The target was the bacterial ribosomal RNA large subunit methyltransferase H.

Target sequence: MPIQIIAVGKQREGHHQLAQEYERRLSRFCKLSVIEVPDEKDPGTASDALVKRALEAEGKRILDRIKPQDVVVALCIEGQMMTSEALSQRVKTWHDQSLSVSFVIGGSLGLADEVIRRADLKMSLSRMTFPHQLARVMLLEQLYRSYKIISGERYHK

Starting binder sequence: QAHKADLLMVGEDSEDGVDALKPSYIKEEIEKTKGLVKLYERVIKEDKEENREALRIMLQETKEDYEELKELYEEEKAEEARRNQ

The predicted pose of the binder on its target:
């Protein structure tokens, strides 16, 4: 099963090490790729128009990596919170149906509206606001836990 | 139905007879989880950023996983010994 993670911006060295460890562990369960697209410079207190333009540029880079048949999961704070068990059932269903899945993580400015509109599912990793760079590690950890739940059901005996 | 797999059911009955509850497999998972705990601790110590709270939460969850695996290992090791007697 191919899983793609499209993340906006560069990851810091310490977070990169954590992400690599989960990527290594996930390689035995799925065909994982992590695609990093360039972010736009944060305008700071600049106008809403400049922020919207930056988001649209980032959004185009994201959408260029998504195929029409992809199941698109947008990570956003307004998305559905899922238990590890619920996410694992989603992952299992996608795996059993041989679907291509793209998870999308925005940069510091969030996600463009056109990316949200393309999404088949909007998901939240936490009720707390996190920097976008940590979200990549959190997603990888949750995917690893999902596969462990699927493979480890025998632990209850 | 080999293709319509409920992974929960198939995962419990390994194709090649590999038992995920076999103590040797659980022990391997313990070592992997211990390594991950150490990695989190190093990243937190070296990272002087405002996001330490989130990293500490993830570290705590990993430590709990480690403790649960150790308990499972002891239970399954004892069960294996009874079956082999």
């Amino acid at each position: 099963m191919p899983i793609q993670i499209i993340a906006v911006g560069k990851q810091r060295e310490g977070h990169h090490q954590l992400a690599q460890e989960y990527e290594r562990r996930l390689s035995r369960f799925c065909k994982l790729s992590v695609i990093e697209v360039p972010d736009e410079k944060d305008p700071g207190t600049a106008s809403d128009a400049l922020v919207k333009r930056a988001l649209e540029a980032e959004g185009k880079r994201i959408l260029d990596r998504i195929k029409p048949q992809d199941v698109v999961v947008a990570l956003c704070i307004e998305g559905q919170m899922m238990t590890s068990e619920a996410l694992s059932q989603r992952v299992k269903t996608w795996h059993d149906q041989s679907l291509s899945v793209s998870f999308v993580i925005g940069g510091s400015l969030g996600l463009a509206d056109e990316v949200i509109r393309r999404a088949d599912l909007k998901m939240s990793l936490s009720r707390m606001t996190f920097p976008h760079q940590l979200a990549r590690v959190m997603l990888l950890e949750q995917l690893y836990r999902s596969y462990k739940i699927i493979s480890g059901e025998r632990y209850h005996k | 139905q080999a293709h319509k797999a409920d992974l929960l059911m198939v995962g419990e009955d390994s194709e090649d007879g590999v038992d995920a509850l076999k103590p040797s497999y659980i022990k391997e998972e313990i070592e992997k989880t211990k390594g991950l705990v150490k990695l989190y601790e190093r990243v937190i110590k070296e990272d002087k950023e405002e996001n330490r709270e989130a990293l500490r939460i993830m570290l705590q969850e990993t430590k709990e996983d480690y403790e649960e695996l150790k308990e499972l290992y002891e239970e399954e090791k004892a069960e294996e010994a009874r079956r082999n007697q």

All structures and binding effects described here were predicted computationally, and none was measured in an experiment.

## Round 1: Asp6Leu

Asp6Leu, in the binder's first helix, made the modelled interaction stronger and became the baseline. Aspartate had made no lasting contact, whereas leucine packed against target Phe29 and Tyr144 and formed a backbone hydrogen bond with target Ser151. The binder shifted, bringing its Ala2 and His3 against target Lys148 and its Ala5 against Ser151, while its Lys32 and Leu36 left target Arg25. Removing a charge beside an aromatic surface plausibly helped this helix settle.

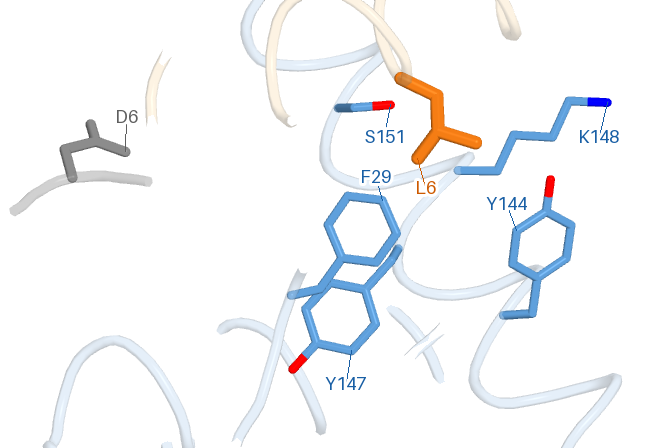
Asp6Leu near target Phe29, Tyr144 and Ser151, with the old binder overlaid on the new pose, the old side chain gray, the new one orange and target residues blue. In every panel, a dashed line is a polar contact in that particular model; the discussion ignores those that don't recur across predictions.

## Round 2: Thr33Glu/Glu50Tyr

Thr33Glu/Glu50Tyr left the modelled interaction about the same and was not kept. In the second helix, glutamate replaced threonine's hydrogen bond to target Arg25 with a salt bridge. In the third, tyrosine rested against target Pro131, which glutamate had only grazed. Binder Lys4 also gained a hydrogen bond to target Tyr155, but these additions brought no net benefit.

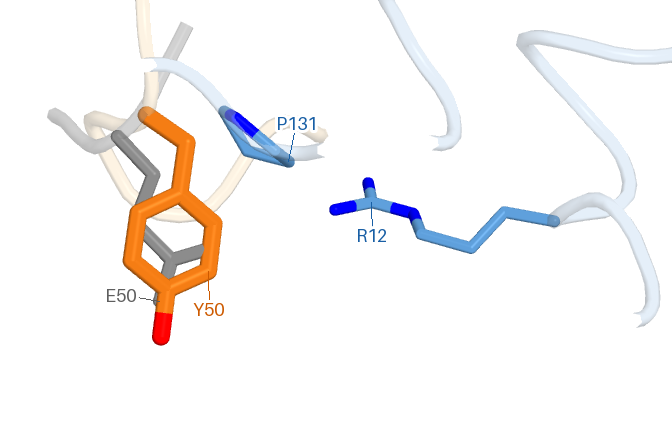
Glu50Tyr beside target Arg12 and Pro131.

## Round 3: Lys4Leu

With Lys4Leu, the modelled interaction got weaker, and the baseline stood. Lysine had lain against target Tyr155, but leucine found no stable partner. The binder moved, and its Ala2, His3 and Ala5 lost contacts, although its Glu29 and Lys32 gained hydrogen bonds. Lysine's long, flexible side chain may suit this first-helix position better than a branched nonpolar one.

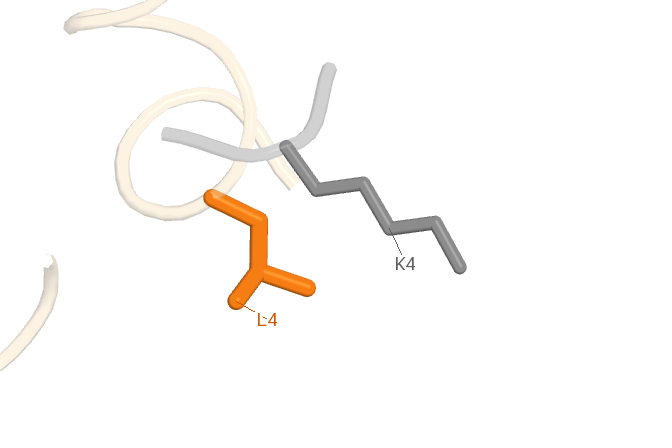
Lys4Leu, with the old binder overlaid on the new pose and no target residue near enough to draw.

## Round 4: Leu6Phe

Leu6Phe produced no appreciable change in the modelled interaction, so leucine stayed. Phenylalanine preserved the packing against target Phe29 and Tyr144 and reached Lys148, but lacked the backbone hydrogen bond to Ser151. Among other changes, binder Glu68 lost its salt bridge to target Lys148. The site appeared to accept a larger hydrophobic group without rewarding it.

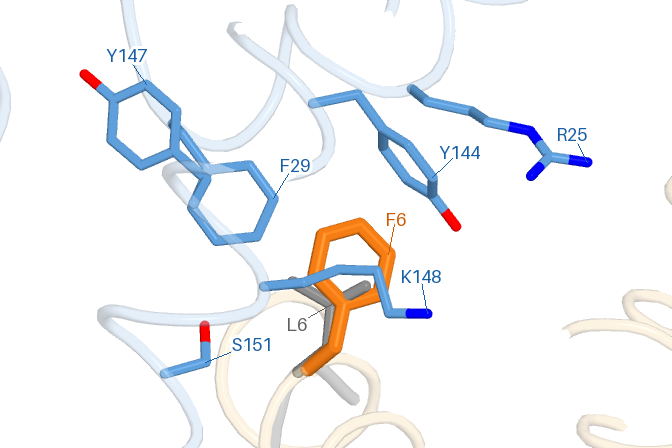
Leu6Phe among target Phe29, Tyr144, Lys148 and Ser151.

## Round 5: Leu39Lys/Glu68Asp

Leu39Lys/Glu68Asp weakened the modelled interaction and was dropped. Leucine in the second helix had packed against target Gln17 and Leu18, which lysine only brushed. In the third helix, the shorter aspartate failed to maintain glutamate's salt bridge with target Lys148. Binder Asp47 also lost a hydrogen bond to target His15. Poorer nonpolar packing, shorter acidic reach or both could have been responsible.

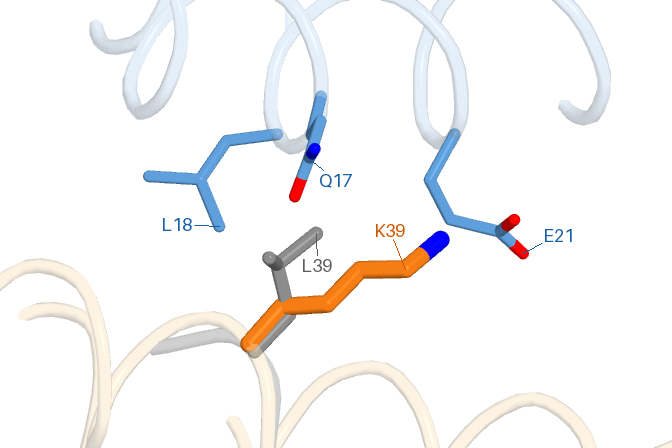
Leu39Lys facing target Gln17, Leu18 and Glu21.

## Round 6: Leu6Tyr/Met9Ile

The modelled interaction was essentially unchanged by Leu6Tyr/Met9Ile, and the baseline was retained. Tyrosine gave up leucine's contacts and merely skimmed target Lys148. Isoleucine kept methionine's contact with target Phe29 but not those with Tyr147 and Ser151. The pose changed, and binder Ala2, His3 and Ala5 lost their packing. The contacts did not explain why these first-helix losses cost so little.

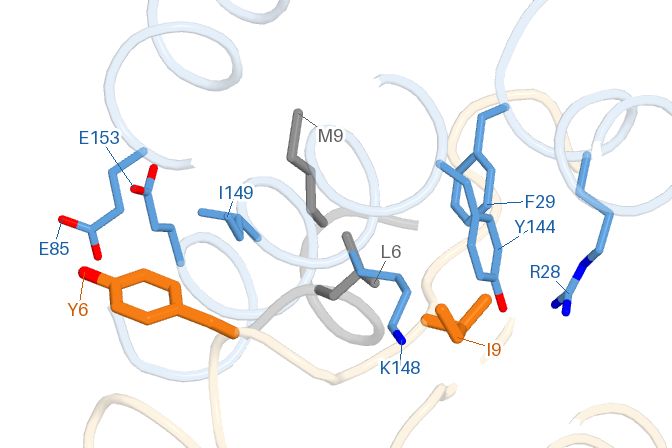
Leu6Tyr/Met9Ile near target Phe29, Tyr144 and Lys148, with the old binder overlaid on the new pose.

## Round 7: Lys4Glu/Leu8Tyr

Lys4Glu/Leu8Tyr gave a weaker modelled interaction and was set aside. Both original residues had leaned on target Tyr155, and neither replacement held a steady contact. The binder repositioned, losing contacts at the start of its first helix and gaining some along its second. The result was consistent with a preference for lysine at position 4, although the bulkier residue at position 8 may have contributed.

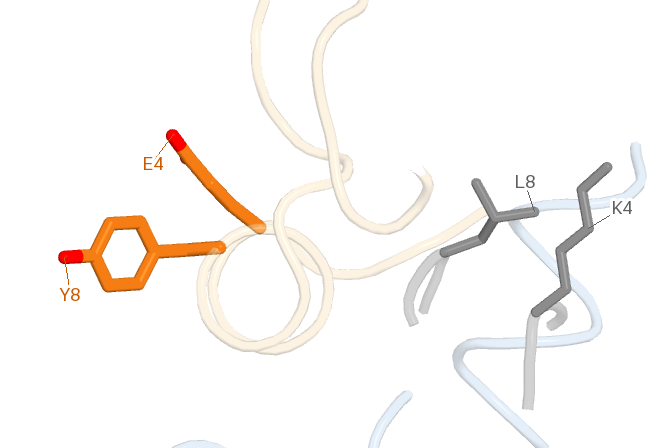
Lys4Glu/Leu8Tyr, with the old binder overlaid on the new pose and no target residue within drawing range.

## Round 8: Lys32Gly/Glu53Leu

After Lys32Gly/Glu53Leu, the modelled interaction remained comparable to the baseline, which stayed in place. Glycine removed a positive charge near target Arg28 and made only glancing contact with Arg25. Leucine reached target Met128 from a previously unengaged third-helix position. Glycine's tendency to destabilize helices may have offset any benefit.

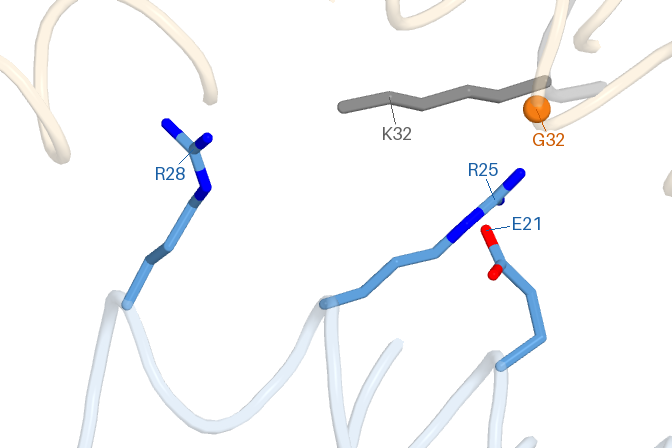
Lys32Gly opposite target Glu21, Arg25 and Arg28.

## Round 9: Met9Leu/Ala54Val

Met9Leu/Ala54Val made little difference to the modelled interaction and was not carried forward. Methionine had spanned target Phe29, Tyr147 and Ser151, whereas leucine scarcely reached Arg28. In the third helix, valine exchanged alanine's contact with target Phe130 for packing against Leu134 and Met138. A loss at one hydrophobic patch may have balanced a gain at the other.

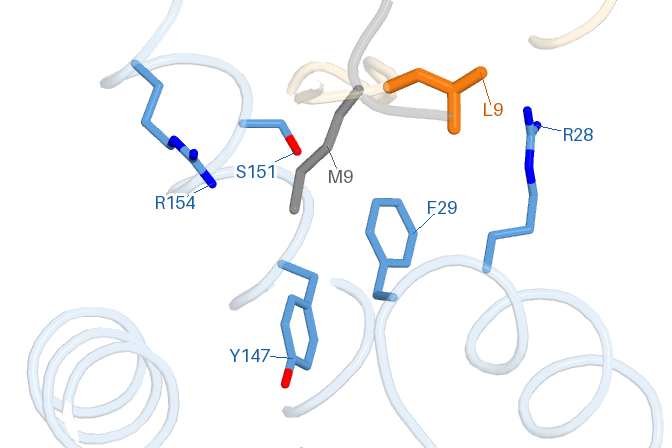
Met9Leu near target Arg28, Phe29, Tyr147 and Ser151.

## Round 10: Glu50Arg/Glu61His

Glu50Arg/Glu61His strengthened the modelled interaction, and both third-helix substitutions entered the baseline. Arginine, like glutamate before it, hardly touched target Pro131. Histidine kept the packing against target Arg145 and added a hydrogen bond to Glu141. Replacing an acid near that target acid with a hydrogen-bond donor was a plausible cause, but neither substitution was tested alone.

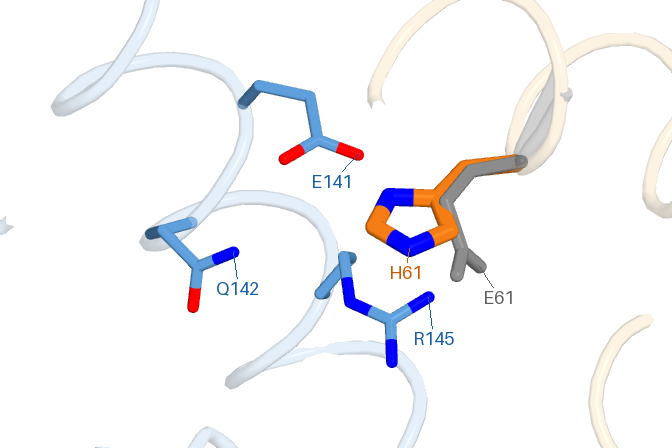
Glu61His beside target Glu141, Gln142 and Arg145.

## Round 11: Met9Phe/Lys32Ser

With Met9Phe/Lys32Ser, the modelled interaction became much weaker, and neither substitution was kept. Phenylalanine retained methionine's contact with target Phe29 but lost Ser151. Serine replaced a lysine lying against the like-charged target Arg24 and formed hydrogen bonds to Glu21, Arg24 and Arg25. The binder shifted, and its Ala2 and Ala5 lost their packing. Since isoleucine and leucine had been tolerated at position 9 in other pairs, the rigid ring may have fitted poorly, though serine could not be excluded as a cause.

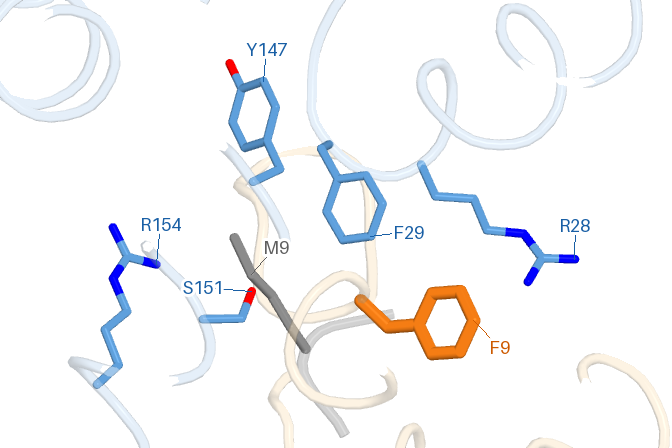
Met9Phe among target Phe29, Tyr147, Ser151 and Arg154.

## Round 12: Glu68Lys

Glu68Lys alone made the modelled interaction far weaker, so glutamate was retained. The salt bridge to target Lys148 disappeared, and the new lysine found no lasting partner. In the altered pose, binder Ala2 and Ala5 lost their contacts, and binder Lys32 approached the like-charged target Arg28. The charge reversal probably turned attraction to target Lys148 into repulsion.

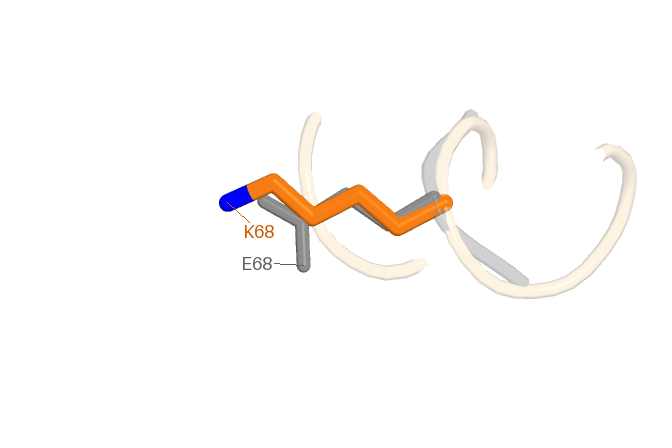
Glu68Lys, with the old binder overlaid on the new pose and no target residue close enough to show.

## Round 13: Gln1Ser/His3Met

Gln1Ser/His3Met yielded a stronger modelled interaction and became the baseline. Position 1 made no steady contact with either side chain. At position 3, methionine replaced histidine's hydrogen bond to target Lys148 with packing, presumably along the lysine's hydrocarbon stem. Binder Met9 and Glu12 gained packing against target Tyr155 as binder Ala5 lost it, and binder Asp13 formed a salt bridge with target Arg154. The benefit may have been spread along the first helix and could not be assigned to one substitution.

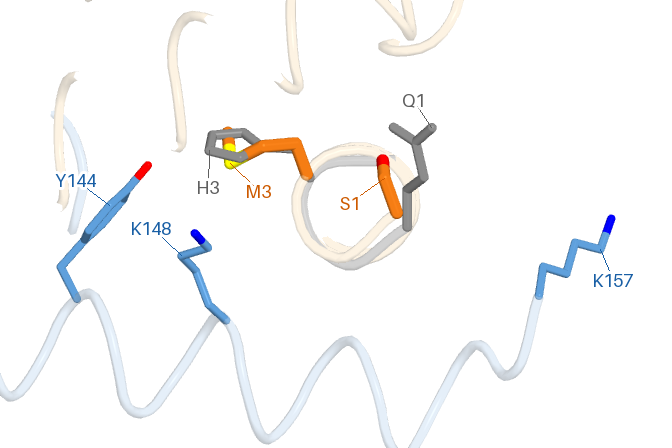
Gln1Ser/His3Met with target Tyr144, Lys148 and Lys157.

## Round 14: Glu12Leu/Met58Val

Under Glu12Leu/Met58Val, the modelled interaction weakened, leaving the baseline as it was. Leucine lost glutamate's hydrogen bond and packing with target Tyr155, and neighbouring binder Asp13 lost its salt bridge. In the third helix, valine still met target Met138 and Glu141 but, unlike the longer methionine, missed Val137. Either the lost polar contacts or the reduced reach could have accounted for the decline.

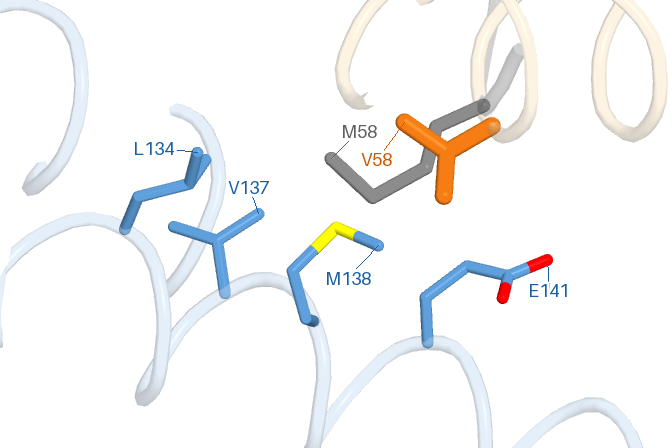
Met58Val facing target Leu134, Val137, Met138 and Glu141.

## Round 15: Val10Tyr/Tyr40Val

Val10Tyr/Tyr40Val greatly weakened the modelled interaction and was rejected. At position 10, tyrosine contacted target Arg28 and Phe29, as valine had. Binder Tyr40, in the second helix, had packed against target Leu18 and Tyr22 and hydrogen-bonded to the latter, whereas valine only grazed Leu18. Binder Asp13 also lost its salt bridge. Removal of the ring and hydroxyl at position 40 seemed the likelier cause, although the pair was not separated.

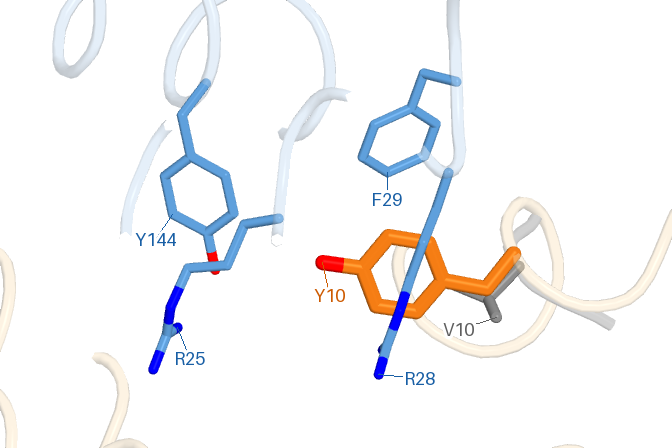
Val10Tyr near target Arg25, Arg28, Phe29 and Tyr144.

## The best design and what the predictions favored

The best design carried Gln1Ser/His3Met/Asp6Leu/Glu50Arg/Glu61His. Its modelled interaction was far stronger than that of the starting binder, and its interface was predicted with confidence.

Final binder sequence: SAMKALLLMVGEDSEDGVDALKPSYIKEEIEKTKGLVKLYERVIKEDKERNREALRIMLQHTKEDYEELKELYEEEKAEEARRNQ

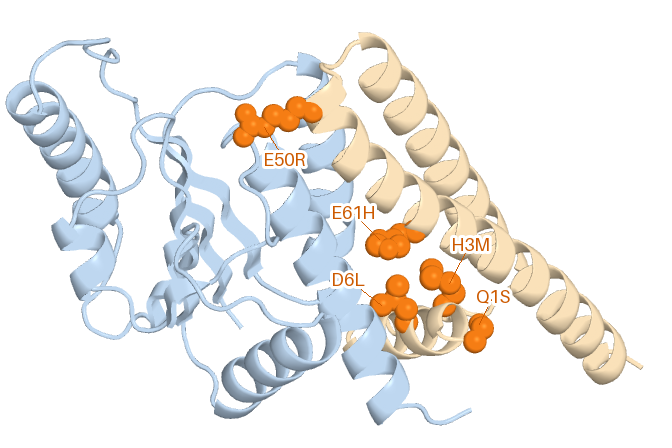
The whole final complex, with the target pale blue, the binder pale orange and side chains that differ from the start as orange spheres.

On the binder's first helix, the predictions favored a largely nonpolar face against target Phe29, Tyr144, Lys148 and Tyr155, formed by binder Met3, Leu6, Leu8, Met9 and Val10. Position 6 also tolerated aromatic residues, so avoiding aspartate there may have mattered more than exact shape. Binder Lys4 was best retained, while binder Glu12 and Asp13 supplied polar contacts to target Tyr155 and Arg154.

On the second helix, the favored arrangement set binder Leu39 and Tyr40 against the target patch around Leu18 and Tyr22. The third combined a long hydrophobic side chain at 58, histidine at 61 facing target Glu141, and glutamate at 68, although binder Asp65 held the salt bridge to target Lys148 in the final model.

The predictions most directly disfavored aspartate at binder position 6, leucine at 4 and especially lysine at 68. Paired substitutions argued less certainly against phenylalanine at 9, lysine at 39, leucine at 12 and shorter side chains at 40, 58 and 68.